Researcher: The target is an Rrf2 family transcriptional regulator from Gemmatimonadota, possibly just one domain of it.

Target sequence: MRITTWAEYGLICALHLSRRLGEGPVTGRDLAARERLPADYVEQILLRLRRAGIVSSTRGAKGGYVLARDPEEVTVREVISASEHGTFDLHCVSHPVAEERCSESQNCSIRPVWMMLQQRIDDALESVRLSDLLLDESEVRARVGLPVLQD

Starting minibinder, 91 residues: HPNLSFEEKKSVIEESFEVLAEAEDEAPSIAKEVRRLFVMLSRALVELLENEGDEEKEREIQEKIFDALKQMRSLFREKDFDTSFPDQVLN

The predicted pose of the binder on its target:
Amino acid sequence: MRITTWAEYGLICALHLSRRLGEGPVTGRDLAARERLPADYVEQILLRLRRAGIVSSTRGAKGGYVLARDPEEVTVREVISASEHGTFDLHCVSHPVAEERCSESQNCSIRPVWMMLQQRIDDALESVRLSDLLLDESEVRARVGLPVLQD
Amino acid sequence: HPNLSFEEKKSVIEESFEVLAEAEDEAPSIAKEVRRLFVMLSRALVELLENEGDEEKEREIQEKIFDALKQMRSLFREKDFDTSFPDQVLN
Repeated sequence: MRITTWAEYGLICALHLSRRLGEGPVTGRDLAARERLPADYVEQILLRLRRAGIVSSTRGAKGGYVLARDPEEVTVREVISASEHGTFDLHCVSHPVAEERCSESQNCSIRPVWMMLQQRIDDALESVRLSDLLLDESEVRARVGLPVLQD
Repeated sequence: HPNLSFEEKKSVIEESFEVLAEAEDEAPSIAKEVRRLFVMLSRALVELLENEGDEEKEREIQEKIFDALKQMRSLFREKDFDTSFPDQVLN
């Protein structure tokens, strides 16, 4: 299972707007240029983030996007979910091998393993706030339980 | 409270960003409160730009700006900062 390009670009866009709080509206073109992302993808992602209430937008010569929620209140899971067309689902939940075999009435010793992994992924993504990503990589590593980088 | 023009509302928001940024530089411990006020004021700015010429909406937006300034004033009093800017606008 991989984080998709849409999820990665969504996090980059949300983080960019978080860093630019207090600068007024940021255009999708300027964001795409500074982050070196495809402009058409950035525009689609920003519209998805707006639909989810994570960003707000206005038109015109002074228009663009602003972050609409406090970065401490926005989870990484929310940004990924808003940016993706689908969700981060393990195969058994979203793509069963067969309906008959994968039904809840059938005994399956594999299903609990996938359900446990799904829950751990969800918990991890819900435990990280957009504001946490404003920190340096070493601090983020410590917060998510990874080894701190050596000098 | 005096009714601010469209440009006065925009200028108040923009100056609020500068005042808040300076306060955060002086006291990094208020970064959370500053970001919350940035979000409130950024949303007000977007609404102001979208509703130019709508007197009812501009009045509603002014109330949101003043609410943010009242919160800024309370924060500044609590942290023993100069409140001249929010006081001047709110008076």

Where does the binder sit?

Modeller: Mainly through its second helix, it lies across the target's strand residues Ser56, Ser57 and Val66, the loops around Leu21, Thr58 and Ala68, and helical Glu72 and Leu134. All structures and outcomes here come from comparing computed models of the complex, not from measurement.

Researcher: The first round makes two substitutions in the binder's second helix, Arg36 to Leu and Val39 to Trp. What do they replace?

Modeller: Arg36 forms a salt bridge with target Asp70, and Val39 rests against target Leu21, Ala68 and Arg69. The pair is predicted to be harmful, so the starting design remains the parent, the best design so far. The variant has no reliable placement; lost charge pairing or added bulk could be responsible.

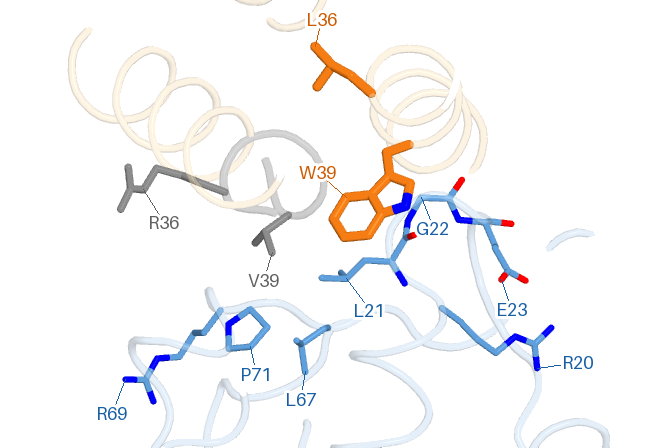
Arg36 to Leu and Val39 to Trp overlaid on the parent's pose, with old side chains gray, new ones orange, and target residues including Leu21 and Arg69 blue. Throughout, dashed lines are the polar contacts of just the one model drawn; the discussion ignores those that don't recur across predictions.

Researcher: What about Phe17 to Gln, in the binder's first helix?

Modeller: Phe17 touches target Gly22. Glutamine is predicted to be harmful, and leaves the binding position uncertain. A flat ring may cover the exposed backbone at a glycine better than a polar amide does.

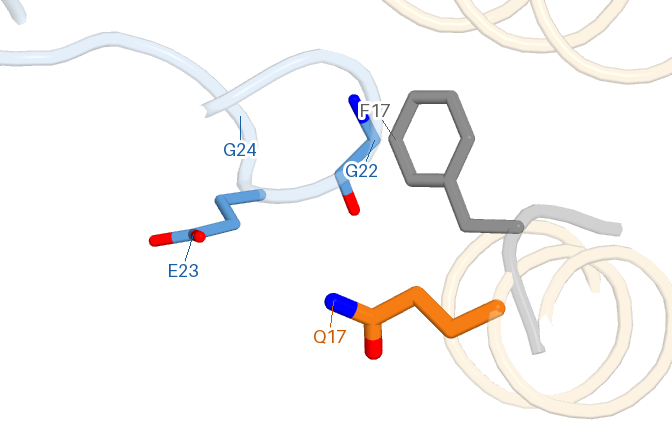
Phe17 to Gln on the parent's pose, beside target Gly22, Glu23 and Gly24.

Researcher: And Phe17 to His together with Arg36 to Asp?

Modeller: These alter the contact with target Gly22 and the bridge to target Asp70. The prediction is a harmful change, without a dependable pose. Histidine is more polar than phenylalanine, and aspartate might repel Asp70, but their effects cannot be separated.

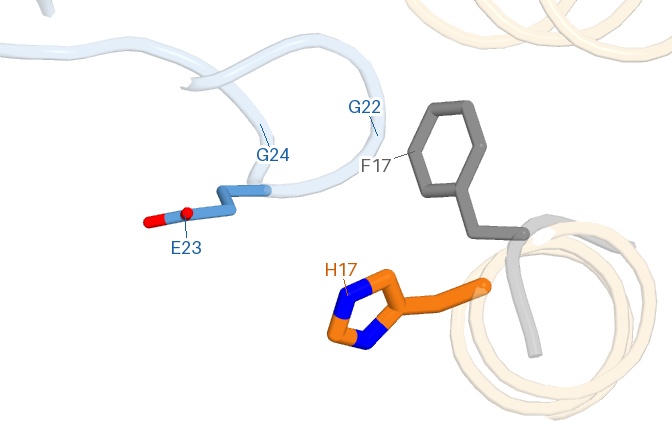
Phe17 to His on the parent's pose, near target Gly22, Glu23 and Gly24.

Researcher: How does Glu50 to Pro fare, late in the second helix?

Modeller: Glu50 lies against target Thr58 and hydrogen-bonds to it and to the backbone of target Arg59. Proline is predicted to be harmful. No trustworthy pose emerges, but its side chain cannot make those bonds and may distort the helix.

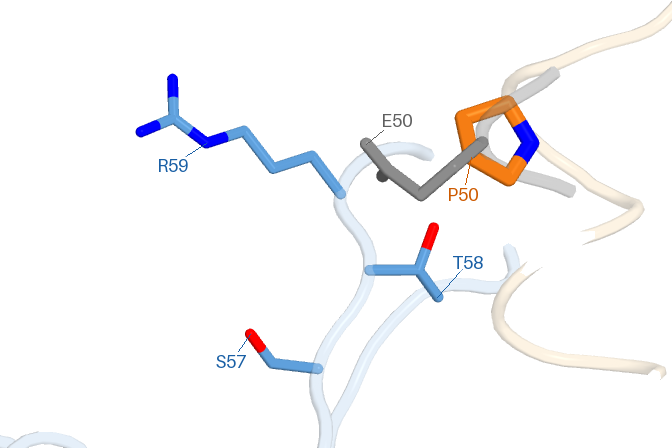
Glu50 to Pro on the parent's pose, with target Ser57, Thr58 and Arg59.

Researcher: Suppose Arg36 to Val comes with Val39 to Phe.

Modeller: That replaces the partner of target Asp70 and the small side chain against target Leu21, Ala68 and Arg69. Together they are predicted to be harmful, and the binder's placement is unclear. Crowding at 39 is plausible, as is a cost from losing the salt bridge.

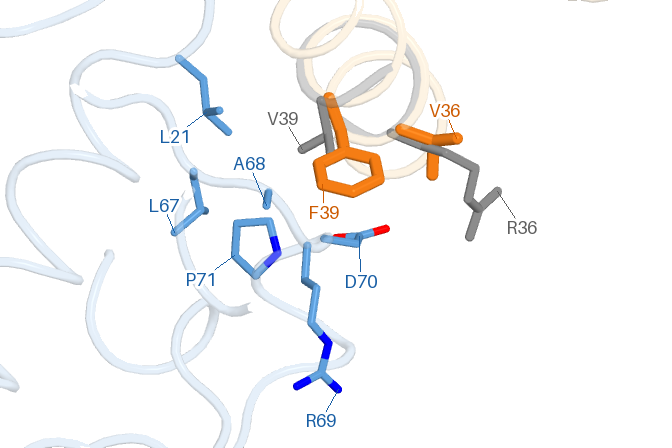
Arg36 to Val and Val39 to Phe on the parent's pose, near target Leu21, Ala68, Arg69 and Asp70.

Researcher: What happens with Phe38 to Met?

Modeller: From the second helix, Phe38 contacts target Leu21 and Gly22. Methionine is predicted to be very helpful, and this variant becomes the parent. It touches the same two residues, so the contacts alone do not explain the gain. Perhaps a flexible, unbranched chain fits this loop better than a rigid ring.

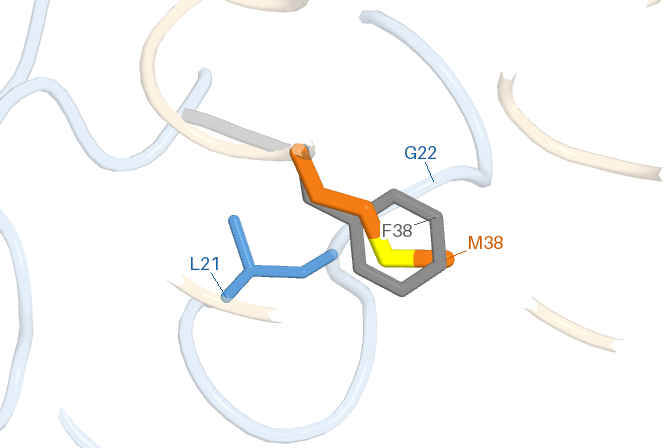
Phe38 to Met beside target Leu21 and Gly22.

Researcher: And Met38 to Lys, at that same contact with target Leu21 and Gly22?

Modeller: This is predicted to be helpful, and Lys38 is carried forward. It keeps the Leu21 contact but no longer touches Gly22. Lysine is also flexible and unbranched, and its hydrocarbon stem may cover the leucine while its charged tip stays in water.

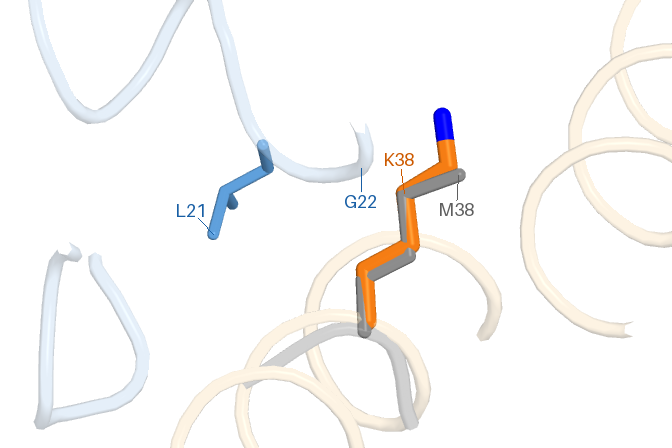
Met38 to Lys with target Leu21 and Gly22.

Researcher: The next round combines Arg36 to Asp with Leu49 to Phe.

Modeller: In this parent's second helix, Arg36 leans on target Asp70 and Leu49 on target Thr58. The combination is predicted to be very harmful, with no reliable pose to inspect. Charge repulsion, an oversized ring at Thr58, or both could account for it.

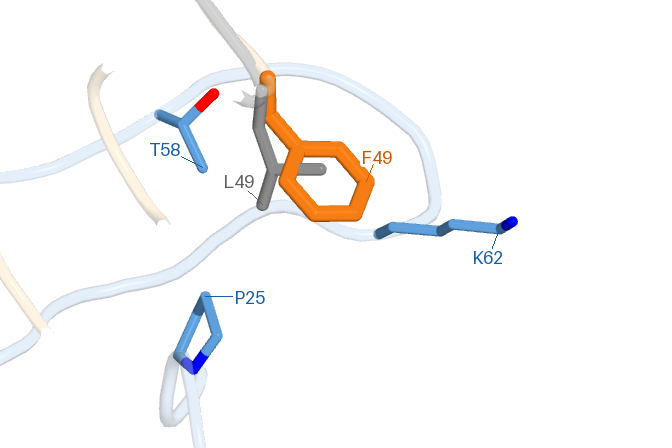
Leu49 to Phe on the parent's pose, near target Pro25, Thr58 and Lys62.

Researcher: What does Asp25 to Lys do?

Modeller: Asp25, in the binder's first helix, has no consistent contact with the target. The substitution is predicted to be harmless but brings no clear gain, so the parent stays. Lysine finds no steady partner either, which probably explains why reversing the charge matters so little.

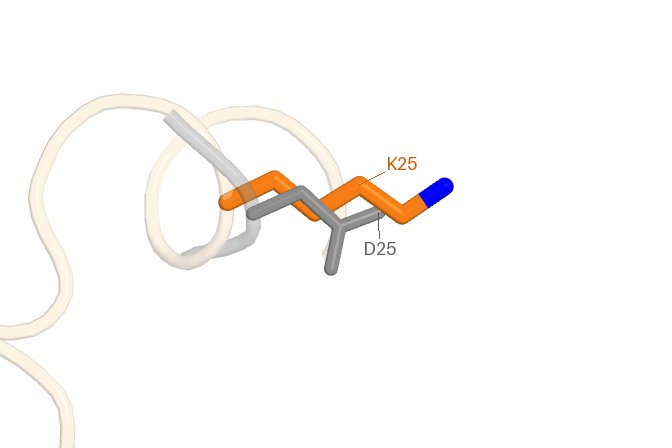
Asp25 to Lys, with no target residue near enough to show.

Researcher: And Asp25 to Lys paired with Glu50 to Asn?

Modeller: Asp25 lacks a partner, while Glu50 hydrogen-bonds to target Thr58 and the Arg59 backbone. The pair is predicted to be helpful, and both enter the parent. Asn50 hydrogen-bonds to the backbones of target Ser57 and Arg59, nestles against Thr58 and Arg59, and bonds to Arg59 through its own backbone too. Binder Val46 also gains contact with Thr58. Since Lys25 alone makes little difference, Asn50 probably supplies the benefit: its short amide can both donate and accept hydrogen bonds, which suits exposed backbone.

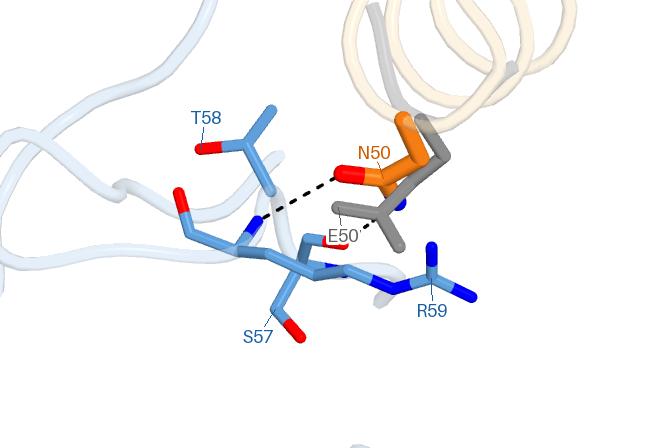
Glu50 to Asn beside target Ser57, Thr58 and Arg59.

Researcher: How about Arg35 to Met with Lys38 to Leu?

Modeller: Both second-helix residues touch target Leu21, and Arg35 also contacts target Leu134 and forms a salt bridge with Glu72. Replacing them is predicted to be very harmful, and no convincing pose results. Methionine cannot keep the bridge, and branched leucine may fit poorly, but neither change is isolated.

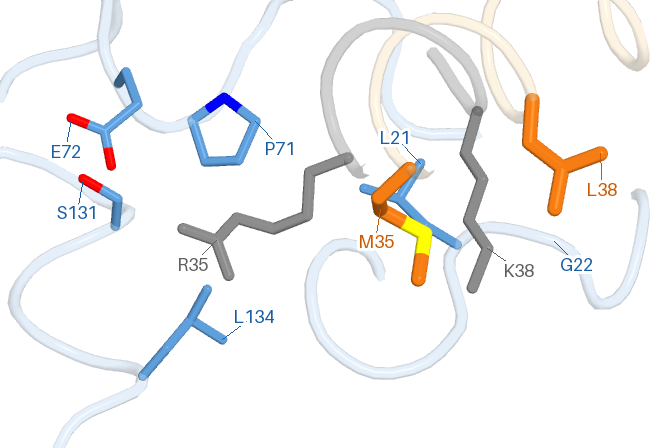
Arg35 to Met and Lys38 to Leu on the parent's pose, near target Leu21, Glu72 and Leu134.

Researcher: What of Ser42 to Leu, midway along that helix?

Modeller: Ser42 sits against target Val66. A very harmful effect is predicted, with the binder's position unresolved. Although leucine is a natural chemical partner for valine, there is probably room here only for something small.

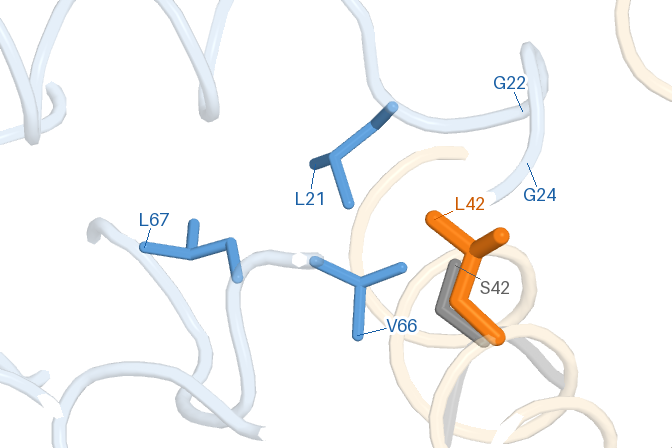
Ser42 to Leu on the parent's pose, with target Leu21, Val66 and Leu67.

Researcher: And Asn50 to Trp?

Modeller: Asn50 makes the hydrogen bonds to target Ser57 and Arg59. Tryptophan is predicted to be harmful. It still lies against target Thr58 and Arg59, but the bonds disappear, suggesting that a larger surface cannot make up for them.

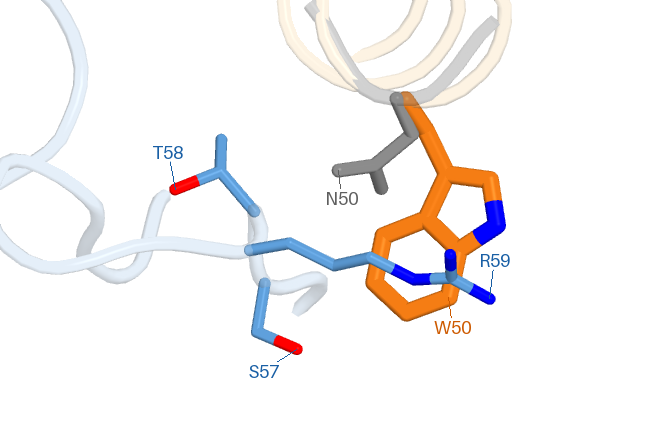
Asn50 to Trp near target Ser57, Thr58 and Arg59.

Researcher: What follows from Val39 to Tyr?

Modeller: Val39 is tucked against target Leu21, Ala68 and Arg69. This substitution is predicted to be very harmful. Tyrosine leaves Leu21, contacts target Ala68, Arg69 and Asp70, and hydrogen-bonds to the Ala68 and Asp70 backbones. Binder Arg36 trades its packing against Asp70 for a salt bridge, and binder Arg43 gains hydrogen bonds to target Ser56 and the Leu67 backbone. However, binder Lys32 loses its bridge to target Glu72, and binder Ser42 leaves target Val66. The large ring seems to shift the helix at a cost the new bonds cannot repay.

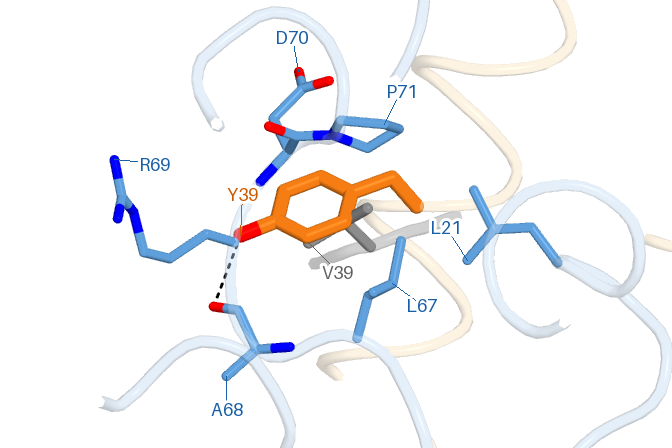
Val39 to Tyr among target Leu21, Ala68, Arg69 and Asp70.

Researcher: How does Asn50 to Tyr compare with the parent?

Modeller: It replaces the amide bonded to the backbones of target Ser57 and Arg59, and is predicted to be harmful. Tyr50 makes only a hydrogen bond from its own backbone to target Thr58. Like tryptophan, it appears unable to reproduce asparagine's close polar fit.

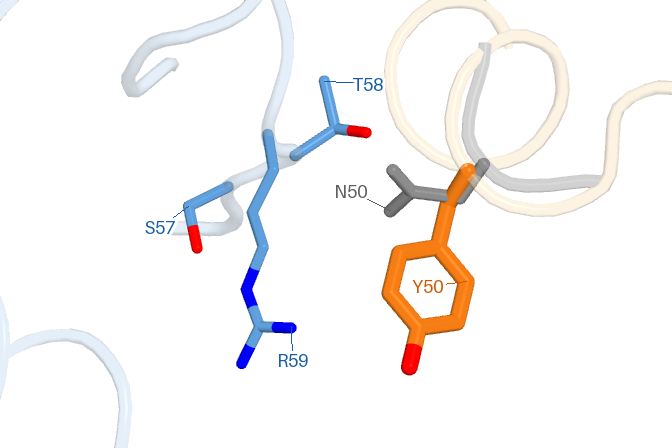
Asn50 to Tyr alongside target Ser57, Thr58 and Arg59.

Researcher: And Arg36 to Glu?

Modeller: Arg36 rests against target Asp70. Reversing its charge is predicted to be harmful. Glu36 puts a negative charge close to Asp70, while binder Val39 loses contact with target Ala68 and binder Arg43 loses its hydrogen bond to that residue's backbone. Repulsion likely loosens this stretch of the interface.

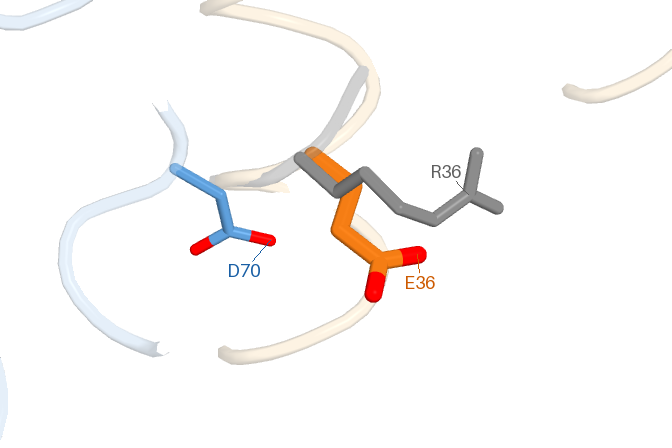
Arg36 to Glu next to target Asp70.

Researcher: Which design is best overall?

Modeller: The one carrying Asp25 to Lys, Phe38 to Lys and Glu50 to Asn, a set predicted to be very helpful relative to the start, with a confidently modelled interface.

Its sequence: HPNLSFEEKKSVIEESFEVLAEAEKEAPSIAKEVRRLKVMLSRALVELLNNEGDEEKEREIQEKIFDALKQMRSLFREKDFDTSFPDQVLN

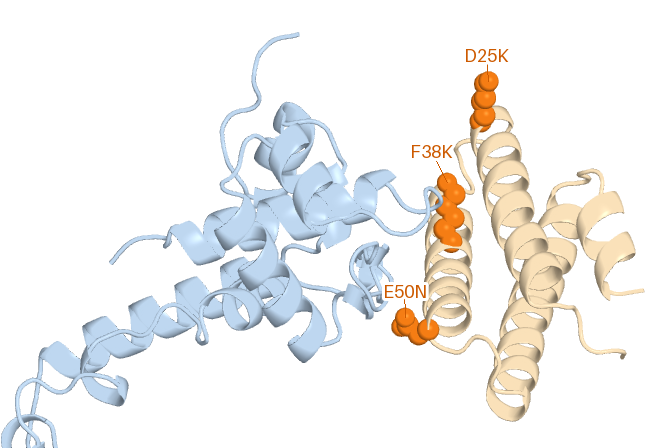
The whole final complex, with the target pale blue, the binder pale orange and side chains that differ from the start as orange spheres.

Researcher: So what does this target want from a binder?

Modeller: The predictions favor a helix with positive residues at one end, compact ones in the middle and a short amide at the other end. Binder Lys32 and Arg35 pair with target Glu72, and binder Arg36 meets target Asp70. A flexible, unbranched side chain at binder position 38, lysine being the best tried, covers target Leu21. Small Val39 and Ser42 appear to let the helix lie close, and Asn50 bonds to the target backbone at Ser57 and Arg59. Binder Phe17, Arg43, Val46 and Leu49 complete the contact surface, though of these only Phe17 is varied alone, with the ring preferred over glutamine.

The predictions disfavor negative charge at binder position 36, bulk at 39 or 42, and proline or large aromatic rings at 50. Extra hydrogen bonds look worthwhile only when the rest of the helix stays seated.